# Tuning a helical minibinder against RutC

The target is aminoacrylate peracid reductase RutC, an enzyme of bacterial pyrimidine breakdown. The site is one face of its beta sheet and the bordering loops, and the binder is an 84-residue miniprotein with three helices.

Target sequence: MARQIVFTPKAAKPPATYSQAVKAAGLVFVSGTAPTDPITGALSGSTIQDQTRQCLANIQAILEEAGSSLDKIVSATVVLADEDDFAGMNEEWLKWFPSNPPARQGAKLPVRIPGLKVSIAAIAEA

Starting binder: SEEEAEERPVQQYMGVFAGLTIPQLEEVVSVLQEMLDDLHAILGRLEADGNADPFDIDDTKVQIFEANFPFEAAQRVLAQKRAQ

In silico complex, binder last:
């Protein structure tokens, strides 16, 4: 079955033609989402909280374009450059998921990107 | 260890996929394979371009890293269901 491509200018544009998300099997697979401001194209702020907020705002926009929503996320991976940022990331995360949070696991960023503290990928129900 | 840390996201995604049928899992594996193939092609083009922005190269590497977790999970669940 061919996948359905999702794109919105309300989230950061990927640097190439790969998709912000794809829909398949009743799920929305949101690509790893950097904390890039969709208006300026630059990383949003210098704190882990600012960057977490921007990642989640981008994911929200992508999911809404797909006909989904943040509360339909079933699983997420939060990839951190620095493990010491877990508490700050979690502080912002809890503002977005105050109840019934999605399943979440962490991993360490595999490369060092100057200024980038976090990337988030997610799967939601369509 | 890093191996244990990277196993946790795979195990979590396996939980998401456990309720899917074999045809649904085949669709998920196919879609994720296409996504990874596209990302590898993009990375190859960027690395061959002498003027590519290093951020785009490294972002593409992060995309591949993140996509491999659900891809590995879907393959494992599919294999398990086929063996039953």
């Amino acid at each position: 079955m061919a996948r359905q491509i999702v794109f919105t200018p309300k989230a950061a544009k990927p640097p190439a033609t790969y998709s912000q998300a794809v829909k398949a099997a009743g799920l929305v697979f949101v690509s790893g989402t950097a904390p890039t401001d969709p208006i300026t194209g630059a990383l949003s702020g210098s704190t882990i909280q600012d960057q977490t907020r921007q990642c989640l705002a981008n994911i929200q926009a992508i999911l809404e374009e797909a006909g989904s929503s943040l509360d339909k996320i079933v699983s997420a991976t939060v990839v951190l450059a620095d493990e010491d940022d877990f508490a700050g990331m979690n502080e912002e995360w809890l503002k977005w998921f105050p109840s019934n949070p999605p399943a979440r696991q962490g991993a360490k960023l595999p490369v060092r990107i100057p200024g980038l503290k976090v990337s988030i990928a997610a799967i939601a129900e369509a | 260890s890093e191996e244990e840390a990277e196993e946790r996201p795979v195990q979590q995604y396996m939980g998401v996929f456990a309720g899917l049928t074999i045809p649904q899992l085949e669709e998920v594996v196919s879609v994720l394979q296409e996504m990874l193939d596209d990302l590898h092609a993009i990375l190859g083009r960027l690395e061959a371009d002498g003027n590519a922005d290093p951020f785009d190269i490294d972002d593409t590497k992060v995309q591949i890293f993140e996509a491999n977790f659900p891809f590995e999970a879907a393959q494992r669940v599919l294999a398990q269901k086929r063996a039953q």

All structures and outcomes here are computed, and none has been checked at the bench. Each mutant is built on the running best and compared with it. Mutations are always in the binder.

## 1. F65->L

F65->L is predicted to be severely damaging. In helix 3, F65 lies against the target's V79, A107 and P110. Leucine keeps V79 and P110 but misses A107, and the binder's Q12 loses hydrogen bonds to the target's S75 and A76. A broad ring probably covers this hydrophobic patch better, and F65 stays.

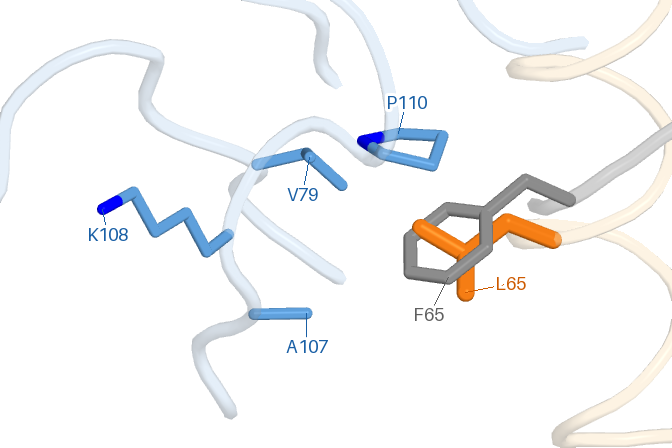
F65->L beside the target's V79, A107, K108 and P110, with the old side chain gray, the new one orange and target residues blue. In every panel, a dashed line is a polar contact in that particular model; only those that persist from model to model count as bonds in the text.

## 2. F69->V

With F69->V, the modelled interface deteriorates sharply. F69, a turn further along helix 3, touches the target's T77 and A107, whereas valine makes no stable contact, presumably because it is too short. The binder's F17, V31 and M35 also lose contacts. The mutation is dropped.

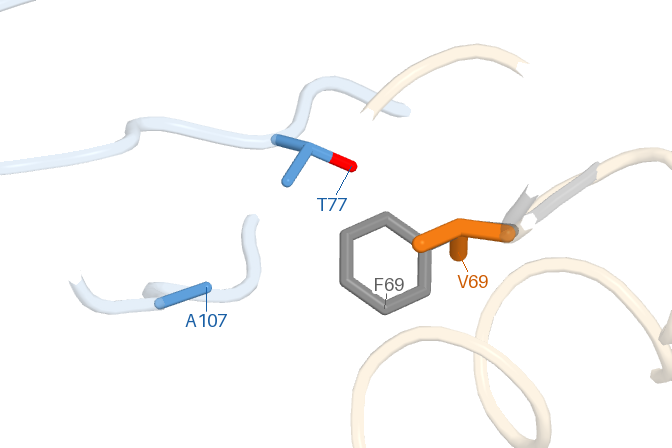
F69->V with the target's T77 and A107.

## 3. F65->M

Predicted affinity falls with F65->M. Like leucine, methionine reaches the target's V79 and P110 but not A107. Its flexibility may explain the smaller penalty, but the two results suggest that hydrophobicity alone cannot replace the ring, which is retained.

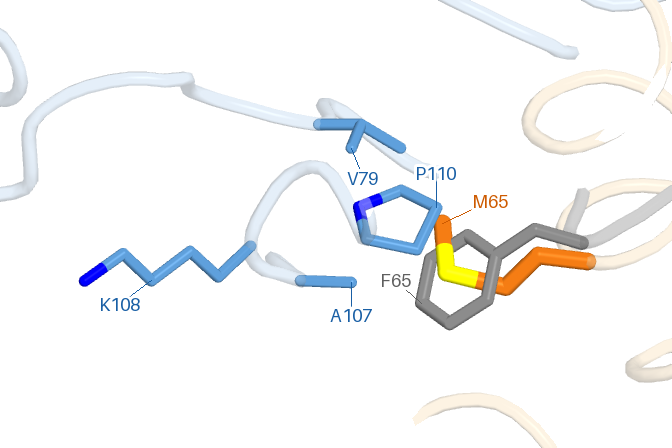
F65->M with the target's V79, A107, K108 and P110.

## 4. R45->K

R45->K is predicted to be tolerated, with no real gain. Neither side chain at this helix 2 position holds a lasting contact with the target, and the positive charge is conserved. The running best is unchanged.

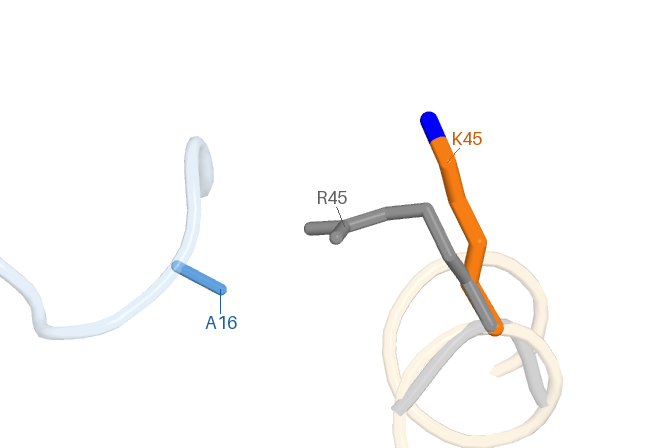
R45->K near the target's A16.

## 5. P9->I

The modelled interface improves with P9->I. In helix 1, proline touches the target's T77 and Q105; isoleucine keeps both and adds A107, while the binder's F69 gives up T77 and A107. Isoleucine may fill this spot better, and it restores a backbone NH that could steady the helix. This mutant becomes the running best.

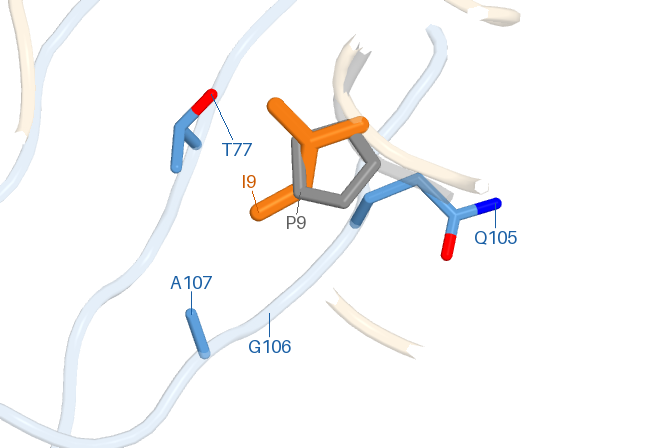
P9->I with the target's T77, Q105, G106 and A107.

## 6. D59->W

D59->W is predicted to be advantageous. The helix 3 aspartate touches the target's P15 and hydrogen-bonds to Y18. Tryptophan preserves that bond and spreads across the target's G32, T33, A34, I113, L116 and S119, although the binder's F55 lets go of L116. The indole likely suits this pocket because it combines a large nonpolar surface with a hydrogen-bond donor. W59 is carried forward.

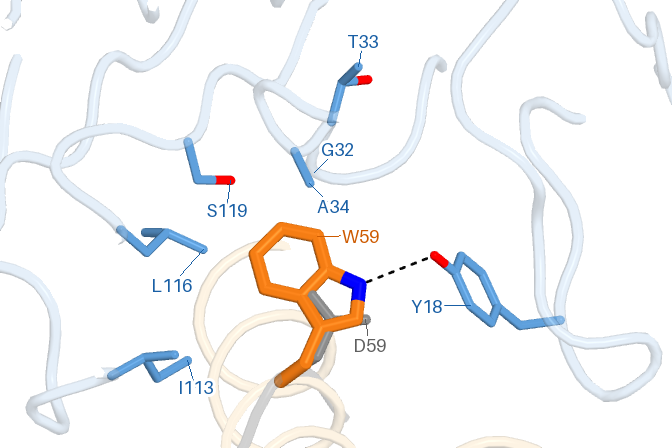
D59->W with the target's Y18, G32, T33, A34, I113, L116 and S119.

## 7. V28->F/F65->L

Predicted affinity falls steeply with V28->F/F65->L. In helix 2, V28 rests on the target's F29, but phenylalanine meets A24, A25, L27 and I123 instead. The binder's E27 loses its hydrogen bond to the target's A25 backbone, and L65 retains only P110. Since F65->L is already damaging alone, the effect of F28 remains unknown. Neither mutation is kept.

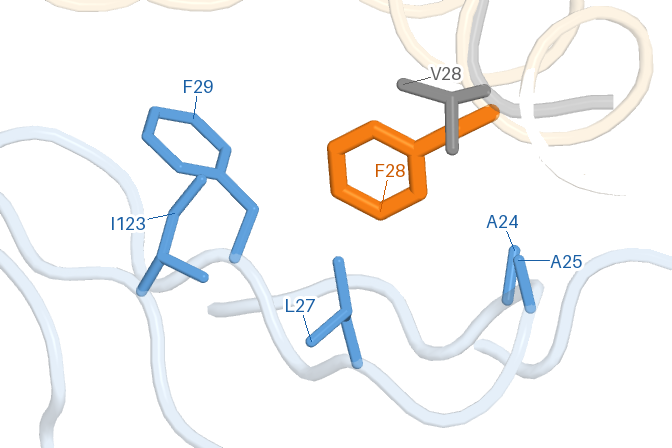
V28->F with the target's A24, A25, L27, F29 and I123.

## 8. D58->N

D58->N leaves predicted affinity about level. Both residues at this helix 3 position touch the target's V111 and I113, and asparagine adds a hydrogen bond to the R112 backbone. At an exposed loop, such a bond may merely replace one to water. D58 stays.

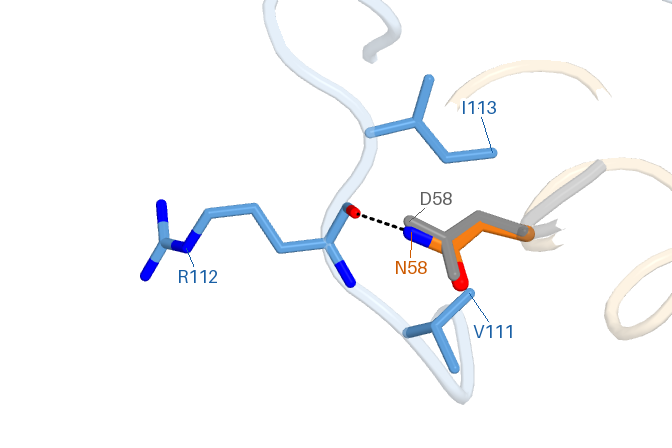
D58->N with the target's V111, R112 and I113.

## 9. D38->E

The modelled interface is essentially unchanged by D38->E. Either acid forms a salt bridge from helix 2 to the target's R3, whose flexible side chain can probably adjust to the extra length. Aspartate is retained.

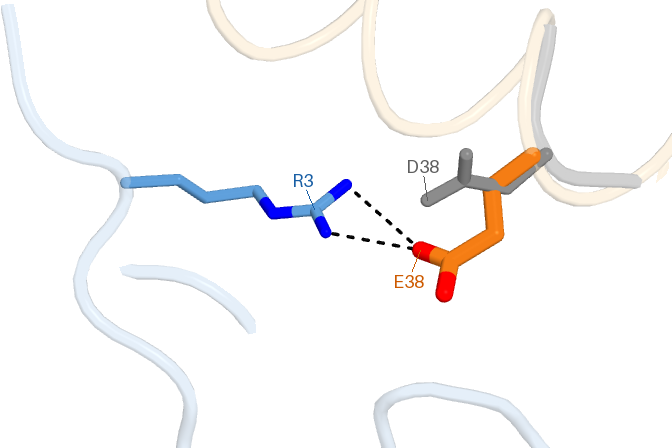
D38->E with the target's R3.

## 10. F55->D

F55->D is predicted to be tolerated, without benefit. In the running best, this helix 3 ring touches only the target's I113, and aspartate does the same. So drastic a swap having so little effect suggests a peripheral position. The mutation is not adopted.

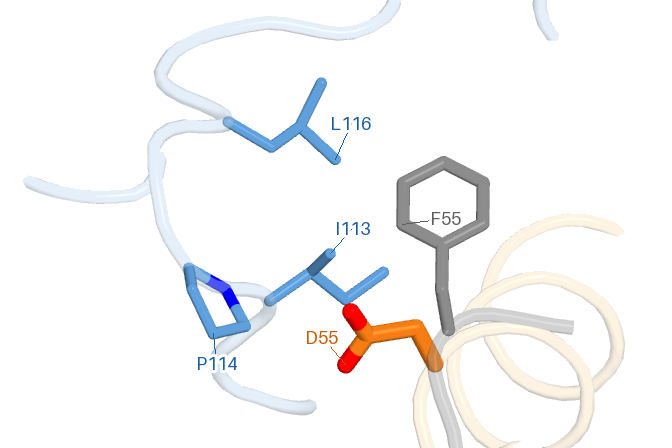
F55->D with the target's I113, P114 and L116.

## 11. F17->D/Q63->H

Under F17->D/Q63->H, the modelled interface deteriorates greatly. F17 in helix 1 nestles among the target's L27, F29 and I123, and aspartate abandons them all. In helix 3, histidine preserves glutamine's contacts with the target's Y18 and G32, including the bond to the G32 backbone. Exchanging a ring for a charge at a hydrophobic patch is the likelier cause, though neither mutation is tried alone. Both are discarded.

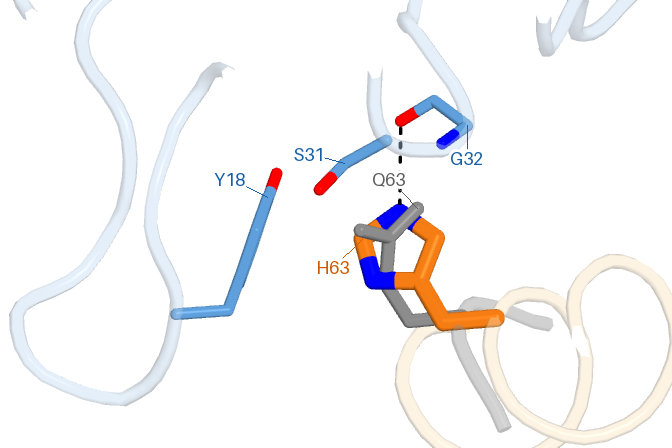
Q63->H with the target's Y18, S31 and G32.

## 12. Q12->I/Q24->Y

Q12->I/Q24->Y is predicted to be highly damaging. From helix 1, Q12 hydrogen-bonds to the target's S75 and the backbones of A76 and R104. Isoleucine has no polar group to offer and touches only Q105. In helix 2, tyrosine meets the target's A25 just as Q24 does. The lost hydrogen bonds are a plausible explanation, but the pair cannot be separated. Both glutamines stay.

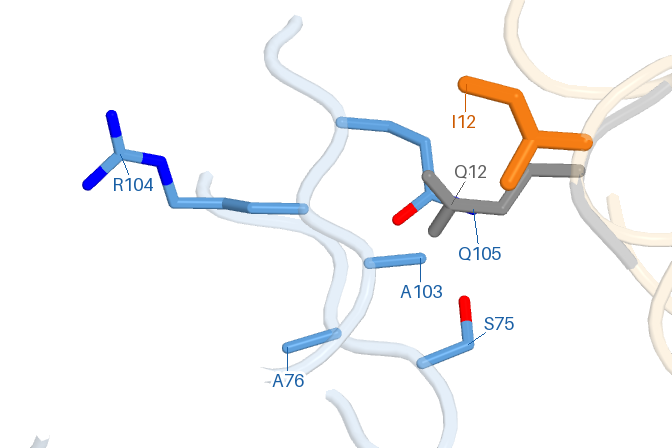
Q12->I with the target's S75, A76, A103, R104 and Q105.

## 13. E66->Q

Predicted affinity holds steady with E66->Q. Glutamine reproduces this helix 3 glutamate's contact with the target's V79 and its hydrogen bond to S119. Shape and polarity seem to matter more here than charge. The running best keeps E66.

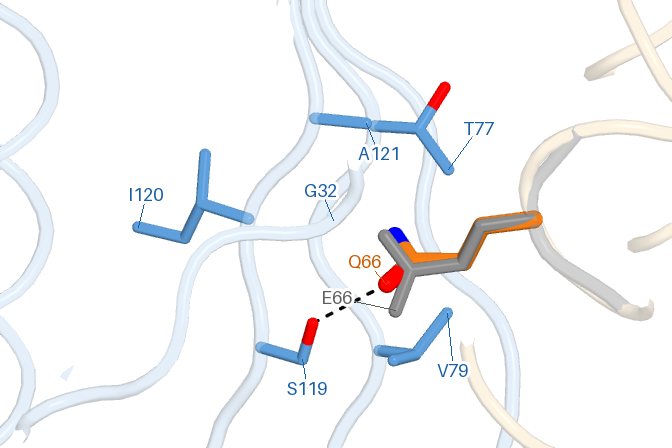
E66->Q with the target's G32, T77, V79, S119, I120 and A121.

## 14. Y13->D/I42->E

Predicted affinity rises with Y13->D/I42->E. In helix 1, Y13 touches the target's S75 and I123 and hydrogen-bonds to T77; aspartate bonds to S75 instead and still meets I123. In helix 2, I42 only grazes the target's T17 and Y18, and glutamate makes no persistent contact.

The binder's V16 and P70 gain contacts with the target's L27 and F29, respectively, and its Q12 bonds to the Q105 backbone. A smaller residue at 13 may let the helices settle closer, while glutamate may suit an exposed position 42. Neither can take sole credit, and both enter the running best.

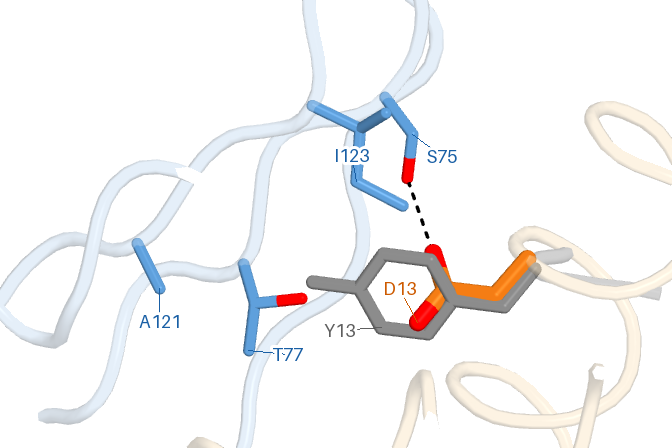
Y13->D with the target's S75, T77, A121 and I123.

## 15. L20->I

L20->I is predicted to be neutral. This leucine, in the loop after helix 1, just brushes the target's A25 and L27, and isoleucine has no regular contact. There seems little to lose here, and L20 remains.

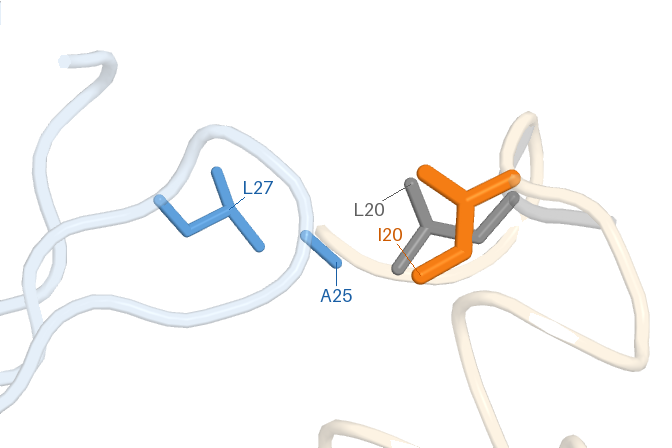
L20->I with the target's A25 and L27.

## 16. D58->E

With D58->E, the modelled interface neither improves nor deteriorates appreciably. Glutamate keeps the contacts with the target's V111 and I113. Together with the asparagine result, this suggests some freedom in charge and length at 58. D58 again stays.

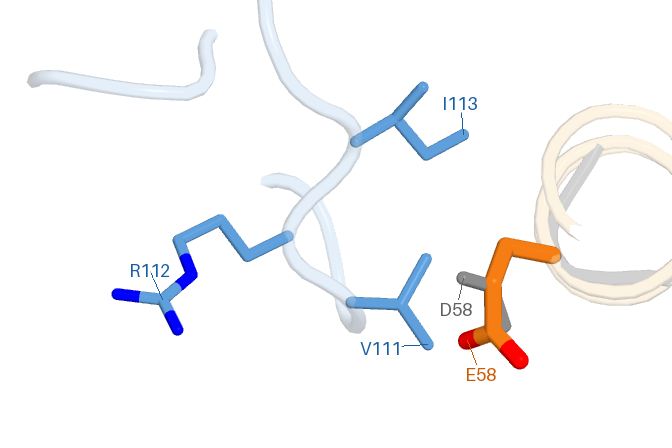
D58->E with the target's V111, R112 and I113.

## 17. D13->Y/W59->Q

D13->Y/W59->Q is predicted to be damaging. The restored tyrosine bonds to the target's T77 again rather than S75. Glutamine at 59 touches only the target's A34, giving up the rest of the pocket and the bond to Y18. This fits the earlier gain from tryptophan, although the reversal at 13 may contribute. D13 and W59 are retained.

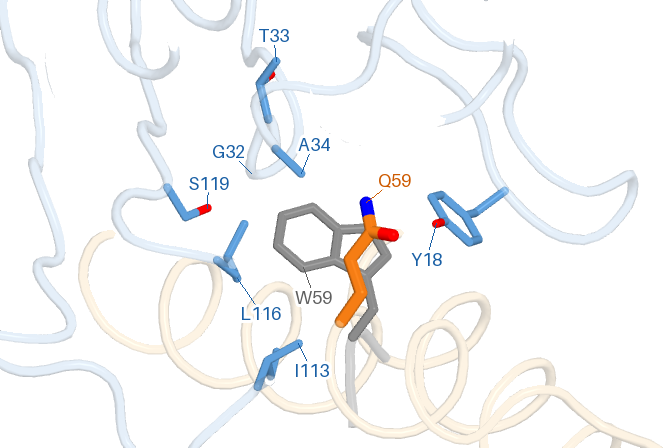
W59->Q with the target's Y18, G32, T33, A34, I113, L116 and S119.

## 18. D56->Q

D56->Q makes little difference to predicted affinity. The helix 3 aspartate has no sustained target contact, and glutamine only skims the target's P15, probably too lightly to matter. The mutation is left out.

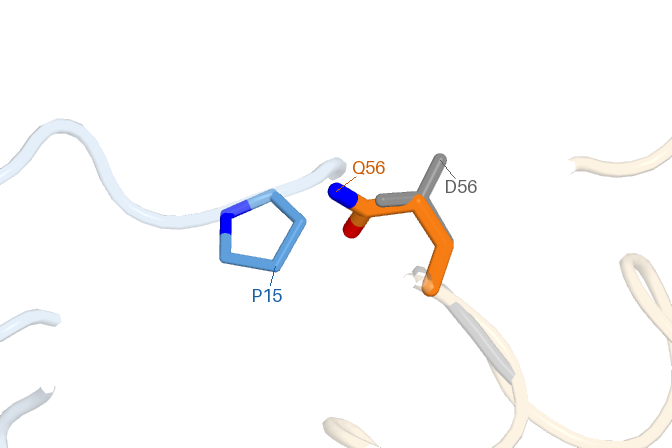
D56->Q near the target's P15.

## The resulting design

The best design overall is mutant 14, which carries P9->I/Y13->D/I42->E/D59->W. Its interface is modelled with confidence and is predicted to be far better than the starting one.

Final binder: SEEEAEERIVQQDMGVFAGLTIPQLEEVVSVLQEMLDDLHAELGRLEADGNADPFDIDWTKVQIFEANFPFEAAQRVLAQKRAQ

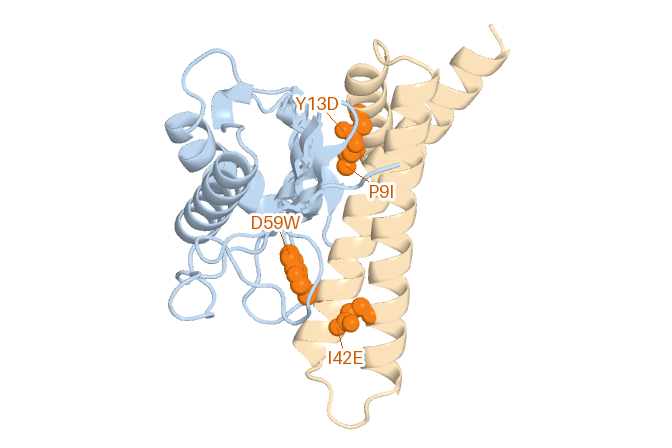
The final complex, with the target pale blue, the binder pale orange and the side chains that differ from the start as orange spheres.

## What RutC wants from a binder

The predictions favor well-fitted nonpolar side chains at the center of the site. The clearest cases are tryptophan at binder position 59, in the pocket beside the target's Y18; phenylalanine at 65, over V79, A107 and P110; and isoleucine at 9, against T77, Q105 and A107.

Paired mutations give less certain support for phenylalanine at 17, on the target's L27, F29 and I123, and for glutamine at 12, bonded to S75 and nearby backbone. The binder's D13 and E42 are favored as a pair. Either acid serves at 38, opposite the target's R3, and either glutamate or glutamine at 66, while the swaps tried at 20, 45, 55, 56 and 58 change little.

The predictions argue against replacing the ring at 65 with an aliphatic chain, and against shrinking F69, although that is tried only before I9 takes over its contacts. They also caution against a charge at 17, a nonpolar residue at 12 and a smaller side chain at 59.